# A nanobody against a DUF1579 domain-containing protein

The target is a DUF1579 domain-containing protein from Actinomycetes: MTTTSRPENHGRPGSADIPDGIPTTRPASLDRLDALTGTWEMEATFAAGYFGPGSPSVTGRDGRTTFEWLDGGFFLTQRFVNEHPAAPSGIAVIGPATDRAGLAVPGAFTQHYYDSRGVARVYQMTLDGGVWKVWREAPGFWQRYTGVISGDGDTITGAWEASADGQEWKHDFGLTYARAS

The starting nanobody, numbered sequentially along its chain: QVQLQESGGGLVQAGGSLKLSCTASGLDISDITMGWFRQIARKKREFVASISPGGRITNYLDSVKGRFIISRDDAKNTLYLQMNSLKPEDTAVYYCAAKIGFFPLLTEDNADYWGQGTQVTVSS

Structure prediction before any mutation:
Amino acid sequence: MTTTSRPENHGRPGSADIPDGIPTTRPASLDRLDALTGTWEMEATFAAGYFGPGSPSVTGRDGRTTFEWLDGGFFLTQRFVNEHPAAPSGIAVIGPATDRAGLAVPGAFTQHYYDSRGVARVYQMTLDGGVWKVWREAPGFWQRYTGVISGDGDTITGAWEASADGQEWKHDFGLTYARAS
Amino acid sequence: QVQLQESGGGLVQAGGSLKLSCTASGLDISDITMGWFRQIARKKREFVASISPGGRITNYLDSVKGRFIISRDDAKNTLYLQMNSLKPEDTAVYYCAAKIGFFPLLTEDNADYWGQGTQVTVSS
Repeated sequence: MTTTSRPENHGRPGSADIPDGIPTTRPASLDRLDALTGTWEMEATFAAGYFGPGSPSVTGRDGRTTFEWLDGGFFLTQRFVNEHPAAPSGIAVIGPATDRAGLAVPGAFTQHYYDSRGVARVYQMTLDGGVWKVWREAPGFWQRYTGVISGDGDTITGAWEASADGQEWKHDFGLTYARAS
Repeated sequence: QVQLQESGGGLVQAGGSLKLSCTASGLDISDITMGWFRQIARKKREFVASISPGGRITNYLDSVKGRFIISRDDAKNTLYLQMNSLKPEDTAVYYCAAKIGFFPLLTEDNADYWGQGTQVTVSS
């Protein structure tokens, strides 16, 4: 490393100004998230009885979501919109999960979720072998999604489940993504 | 273990007011649809009011609209029902309820958690 200095040595850029825990190298595992990039039509499927006794099953295709990289490539942003008034619209930001030292954990991600209901949630996430998993463990209300990406990369088929305690899981609703372009 | 504990019931004259509270433990209600149901003697339990996560969407039984106000204080993990202009037909056991899920519509048949109930008696 050269020590070629400017006249103001204590003003050297970069080294003295980098706080602990700020990543300086993009984790290679973020490349897995390229499988999500682009625009998708969302199809939600709710079983009979979901909206009350005697209610029919419902399939809705009023949602679109777009994933794109934030400049710099460390964070995948998501914007989703739904035309149905009961379905939320919102944003999410996906990035590397970090250990206690603030360093990226390869292959592990977090998703920071915000929607039009005023809900804010943090999910854990992996994408491995074509399987997209998203989950959170909150007291009394655990959630998980498992989606399988098709061989051509154009469909993600999956469902959300909920649990009171992480032991017994119940189906919440199905959620399938199909590429729009 | 999740518990919902109601309080604030009692005897009140017609035209009076009561405020019910429901305090949750083992469950952070800020992410949860919460609601109130009531059971009038010898009848099935009926929906009274619900409030979405964040408090932006409320629903009311038609007969209580304008008289009852559901609210939440997520910092205290507590749900409220302000009951005004009470009538004898409002006499019931009032239950706090919660529904977990991504798009929860709270009904008497789909609630995941229930309180023990608190009696409200409205005398003429």

All structures and binding outcomes here are computed predictions, not measurements.

## Across the three binding loops

Problem. How does the starting design, our first reference, respond to changing aspartate 31 to tyrosine in CDR1, and lysine 99 and glycine 101 to tryptophan in CDR3?

Solution. The mutant ranks far worse, with no reliable placement on the target. The binder's Asp31 had formed a salt bridge with target Arg136 and a backbone hydrogen bond to target Arg121. Lost charge or added bulk could be responsible.

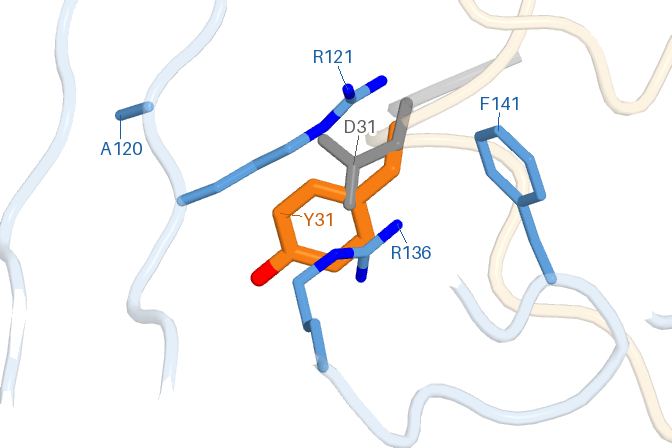
Aspartate 31 to tyrosine, with the old side chain gray, the new one orange, and target Arg121, Arg136 and Phe141 blue. Each close-up shows one of several predicted models, with close polar atoms joined by dashes; the text counts only contacts that most of the models share.

Problem. What follows from changing aspartate 28 to isoleucine, glycine 54 to tyrosine in CDR2, and lysine 99 to arginine?

Solution. Predicted binding is stronger, and this mutant becomes the reference. Ile28 packs against target Pro139 and Tyr54 against target Gly118 and Val119, where the old residues made only glancing contact. Arg99 brushes target Tyr50, and binder Gly26 gains a backbone hydrogen bond with target Gly140. Added nonpolar contact probably helps, though no single change can be credited.

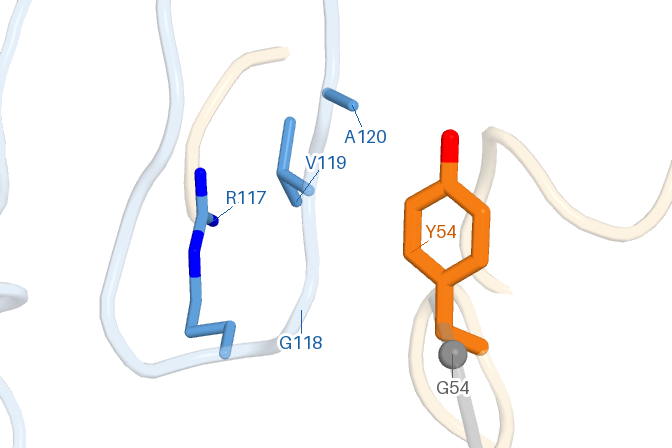
Glycine 54 to tyrosine, beside target Arg117, Gly118 and Val119.

Problem. Now change leucine 27 to isoleucine, phenylalanine 103 to tyrosine and proline 104 to histidine. How does the mutant rank?

Solution. It ranks about level, so the reference stays. Ile27 still rests on target Gly140. Tyr103 keeps the packing on target Phe46, Tyr50, Pro88 and Phe173 but loses a backbone hydrogen bond to Tyr50. His104 adds a hydrogen bond to target Arg117, so gains and losses may cancel.

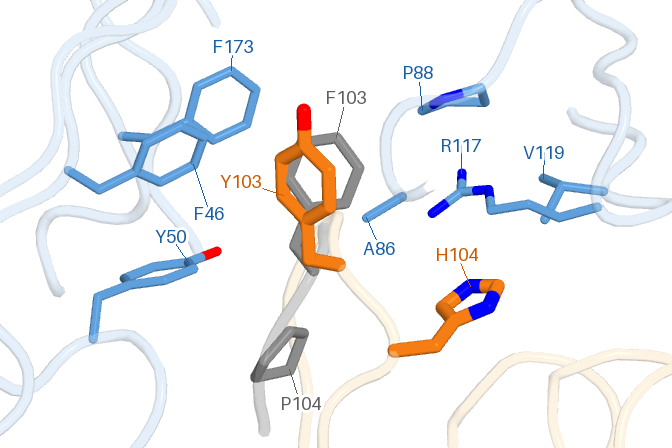
Phenylalanine 103 to tyrosine and proline 104 to histidine, near target Phe46, Tyr50, Arg117 and Phe173.

## Around the target's Phe141

Problem. What does glycine 101 to threonine do alone?

Solution. The change is computed to be unfavorable. Gly101 only grazes target Phe141, Ala162 and Asp172, whereas Thr101 hydrogen-bonds to target Tyr50 and Asp172. These contacts do not explain the loss; a branched residue may strain this version of the loop.

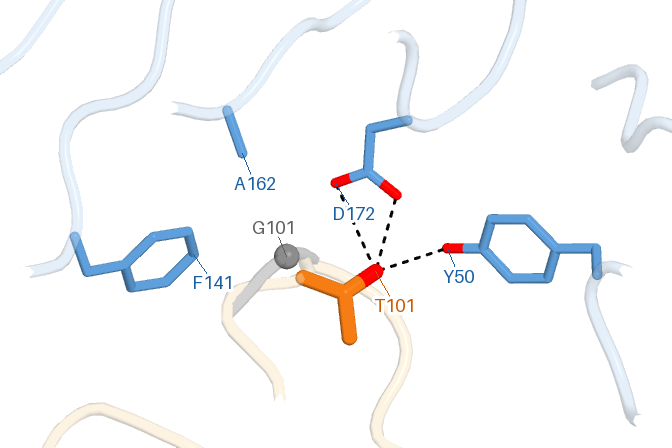
Glycine 101 to threonine, with target Tyr50 and Asp172.

Problem. How does isoleucine 32 to valine, in CDR1, compare with the reference?

Solution. It ranks better and is carried forward. Both residues pack on target Phe141, so the contacts offer no explanation. Valine, one carbon smaller, may fit more easily against the ring.

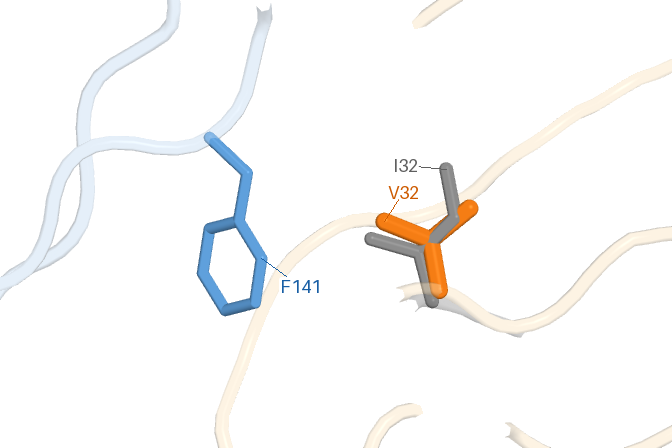
Isoleucine 32 to valine, next to target Phe141.

Problem. What is the effect of aspartate 31 to glutamate?

Solution. Predicted binding is weaker. Glu31 retains the salt bridges with target Arg121 and Arg136 but gives up aspartate's packing on target Phe141. Binder Arg99 also loses a hydrogen bond to the backbone of target Tyr50. Side-chain length evidently matters as well as charge.

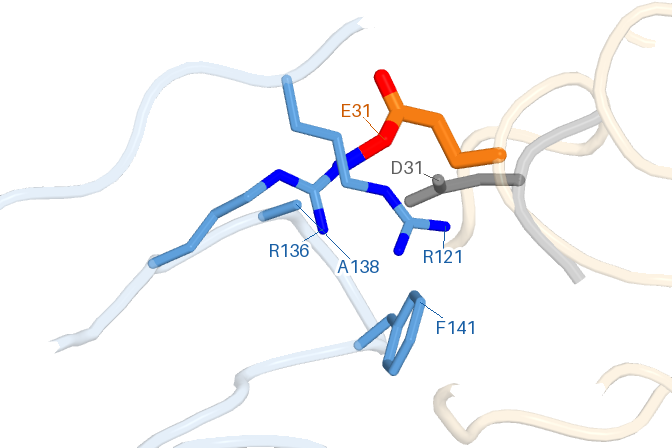
Aspartate 31 to glutamate, among target Arg121, Arg136 and Phe141.

Problem. Suppose glycine 101 to threonine is paired with proline 104 to glycine. What happens?

Solution. The pair is computed to be favorable and joins the reference. Thr101 hydrogen-bonds to target Asp172, the Gly104 backbone bonds to target Tyr50 where proline had no stable contact, and binder Phe103 gains packing on target Ala87. Glycine's flexibility may let the loop accommodate the threonine that was unfavorable earlier. However, Gly104 is untested alone, and Val32 is now present too.

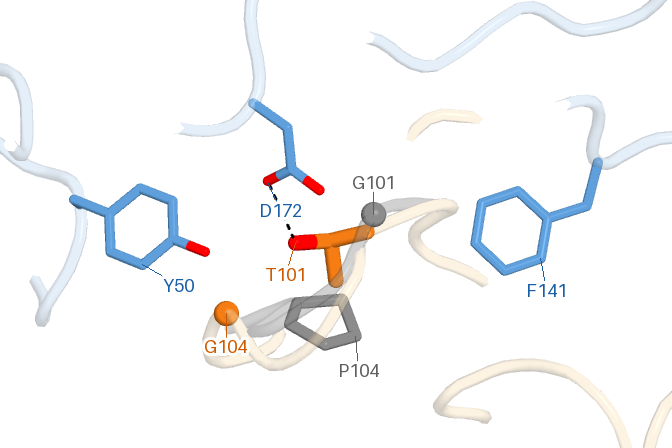
Glycine 101 to threonine and proline 104 to glycine, with target Tyr50 and Asp172.

## The Pro139–Gly140 loop and the aromatic patch

Problem. How do glycine 26 to isoleucine and leucine 27 to tyrosine fare together?

Solution. This mutant ranks worse. Ile26 trades the backbone hydrogen bond with target Gly140 for packing on target Pro139. Tyr27 leaves Gly140, and binder Ile28 moves from Pro139 to Gly140. The larger residues seem to push CDR1 out of register.

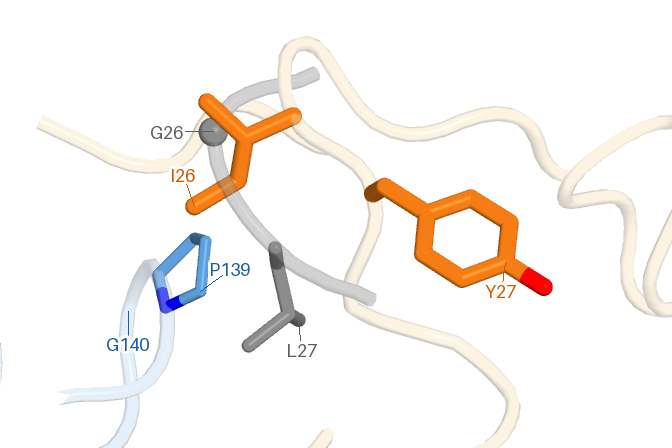
Glycine 26 to isoleucine and leucine 27 to tyrosine, at target Pro139 and Gly140.

Problem. What comes of isoleucine 57 to leucine, phenylalanine 102 to glutamine and asparagine 110 to threonine?

Solution. Weaker binding is predicted. Binder positions 57 and 110 have little or no target contact before or after. Gln102 keeps the backbone hydrogen bonds to target Arg117 and Asp172 and adds a bond to target Gln143, but loses phenylalanine's packing on target Tyr113 and Trp160. A polar amide is probably a poor substitute among these rings.

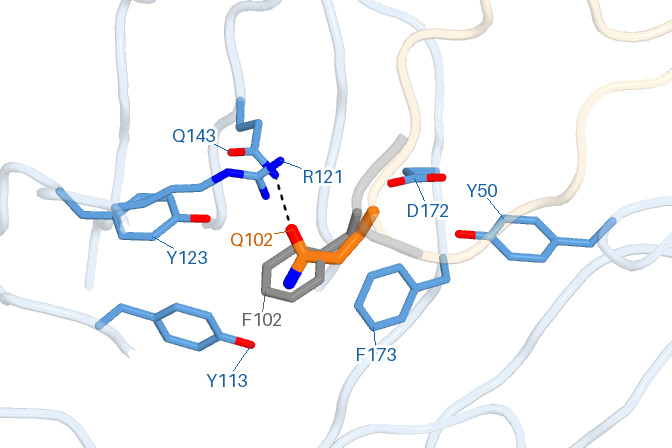
Phenylalanine 102 to glutamine, near target Tyr113, Gln143 and Phe173.

Problem. What does leucine 27 to tyrosine do by itself?

Solution. It ranks worse than the reference. Tyr27 still lies on target Gly140, but binder Ile28 loses target Pro139 and binder Gly104 loses its bond to target Tyr50. The ring may shift the binder enough to disturb distant contacts.

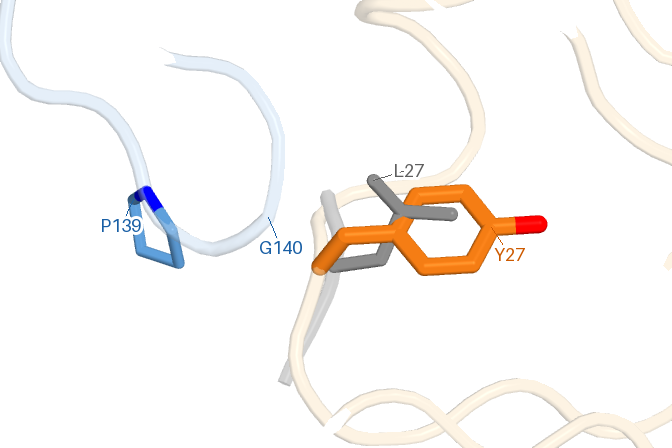
Leucine 27 to tyrosine, beside target Pro139 and Gly140.

Problem. What if leucine 27 to tyrosine is combined with aspartate 31 to asparagine?

Solution. Predicted binding is much weaker, and no dependable bound arrangement emerges. Tyr27 alone costs less, which implicates Asn31. Asparagine is about aspartate's size but neutral, so it cannot form the salt bridges with target Arg121 and Arg136.

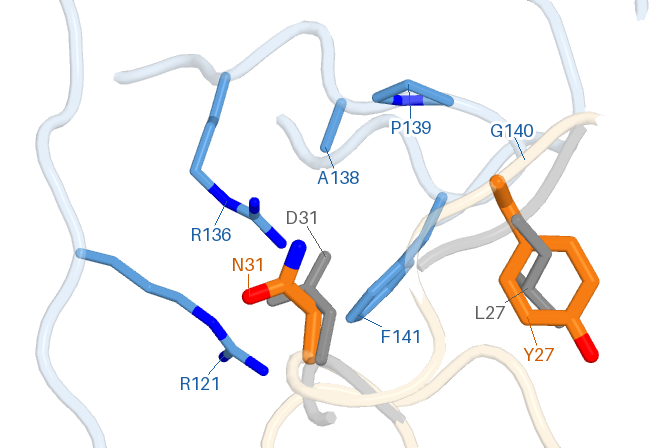
Aspartate 31 to asparagine and leucine 27 to tyrosine, overlaid on the earlier pose near target Arg121, Arg136 and Gly140.

## CDR3 and the target's strands

Problem. Consider arginine 56 to valine, isoleucine 100 to leucine and phenylalanine 102 to glutamine. Where does this mutant rank?

Solution. It ranks worse. Val56 preserves the packing on target Arg117. Leu100 stays on target Phe141 but exchanges Ala162 and Ser163 for Ala164 and loses the backbone hydrogen bond to Lys170. Gln102 again gives up target Tyr113 and Trp160, so either CDR3 change could contribute.

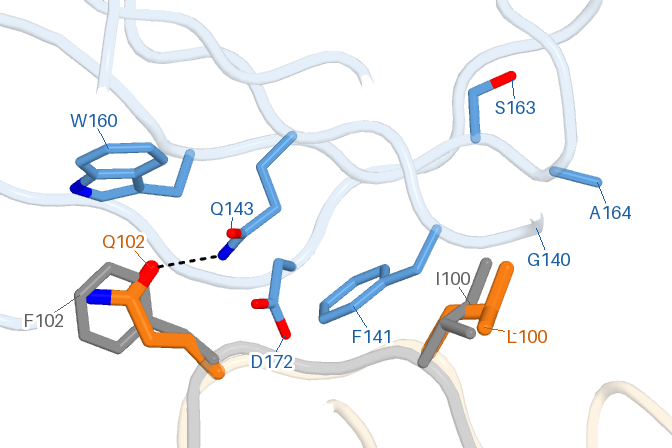
Phenylalanine 102 to glutamine and isoleucine 100 to leucine, with target Phe141, Gln143 and Trp160.

Problem. What results from valine 32 to leucine with phenylalanine 102 to leucine?

Solution. The pair is computed to be strongly unfavorable. Leu32 still touches target Phe141. Leu102 packs on target Gln143, Trp160 and Phe173 but misses target Tyr113, and binder Phe103 loses target Ala87, as it does with Gln102. These modest shifts do not fully explain so large a drop.

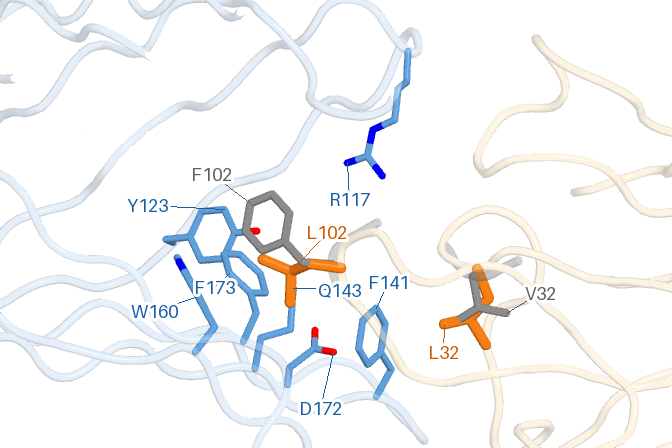
Phenylalanine 102 to leucine and valine 32 to leucine, near target Phe141, Trp160 and Phe173.

Problem. How does the design take valine 32 to methionine, arginine 99 to phenylalanine and glycine 104 to isoleucine?

Solution. It ranks far worse, and its position on the target is uncertain. Phe99 removes a positive charge near target Lys170, which might have been expected to help. Met32 may crowd target Phe141, or Ile104 may restrict the backbone that bonded to target Tyr50, but the causes cannot be separated.

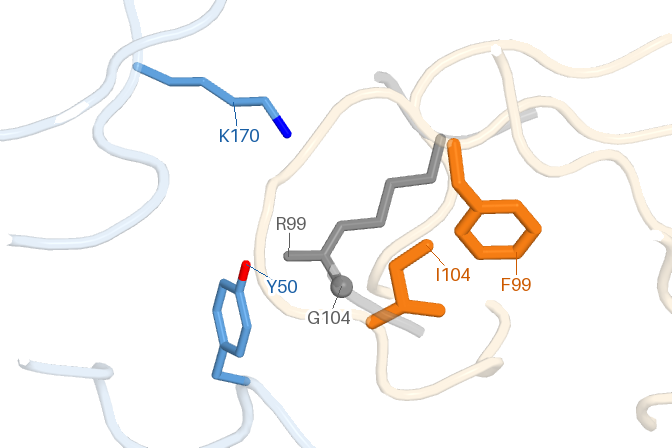
Glycine 104 to isoleucine and arginine 99 to phenylalanine, overlaid on the earlier pose beside target Tyr50 and Lys170.

Problem. What happens when aspartate 31 and threonine 101 both change to tyrosine?

Solution. Much weaker binding is predicted, without a trustworthy complex. The changes remove the charge facing target Arg121 and Arg136 and the threonine that bonded to target Asp172. Two large rings may also be too bulky for these sites.

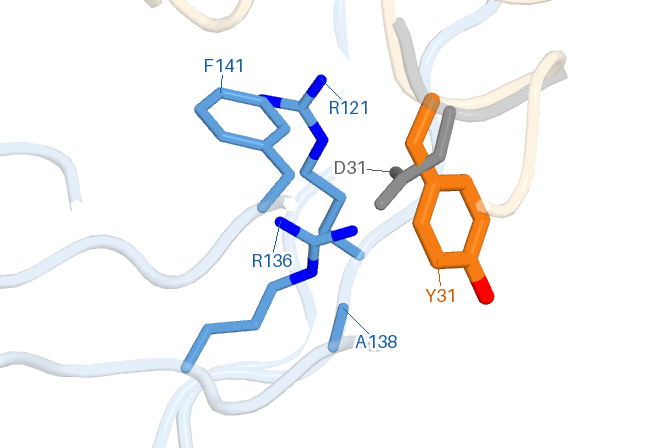
Aspartate 31 to tyrosine, with target Arg121, Arg136 and Phe141.

Problem. What is the effect of aspartate 31 to lysine, isoleucine 100 to valine and phenylalanine 102 to isoleucine?

Solution. The mutant ranks far worse and finds no convincing binding position. Lys31 would put a positive charge against target Arg121 and Arg136, making repulsion a likely cause. The smaller Val100 and Ile102 may also weaken packing on target Phe141 and Trp160, respectively.

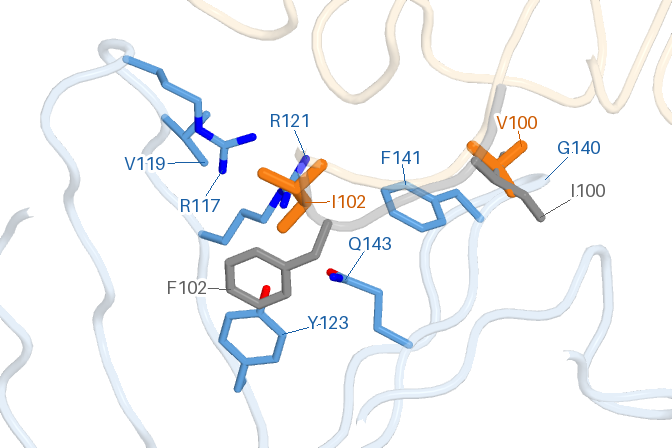
Phenylalanine 102 to isoleucine and isoleucine 100 to valine, overlaid on the earlier pose near target Arg121, Phe141 and Gln143.

## What the target wants

The best design ranks far better than the start and has a confidently predicted interface. It carries the changes to Ile28, Val32, Tyr54, Arg99, Thr101 and Gly104: QVQLQESGGGLVQAGGSLKLSCTASGLIISDVTMGWFRQIARKKREFVASISPYGRITNYLDSVKGRFIISRDDAKNTLYLQMNSLKPEDTAVYYCAARITFFGLLTEDNADYWGQGTQVTVSS

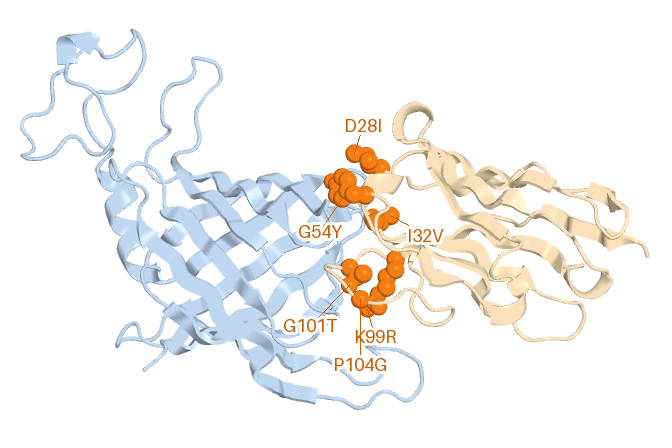
The final complex, with the target pale blue, the binder pale orange and side chains that differ from the start as orange spheres.

In CDR1, the predictions favor a short acidic residue, Asp31, facing target Arg121 and Arg136, and a compact Val32 against target Phe141. Gly26 and the aliphatic residues at 27 and 28 suit the target's Pro139–Gly140 loop. In CDR2, Tyr54 covers target Gly118 and Val119, though its contribution is not isolated.

In CDR3, they favor Ile100 against target Phe141, Ala162 and Ser163, with aromatic rings at 102 and 103. Phe102 meets target Tyr113, Trp160 and Phe173, while Phe103 meets target Phe46, Tyr50 and Pro88. Thr101, bonded to target Asp172, is favored in the company of Gly104.

The predictions argue against lengthening binder Asp31, removing its charge or placing tyrosine at 27. Less certainly, because these changes come with others, they discourage larger residues at 32, bulky rings at 101 and nonaromatic residues at 102.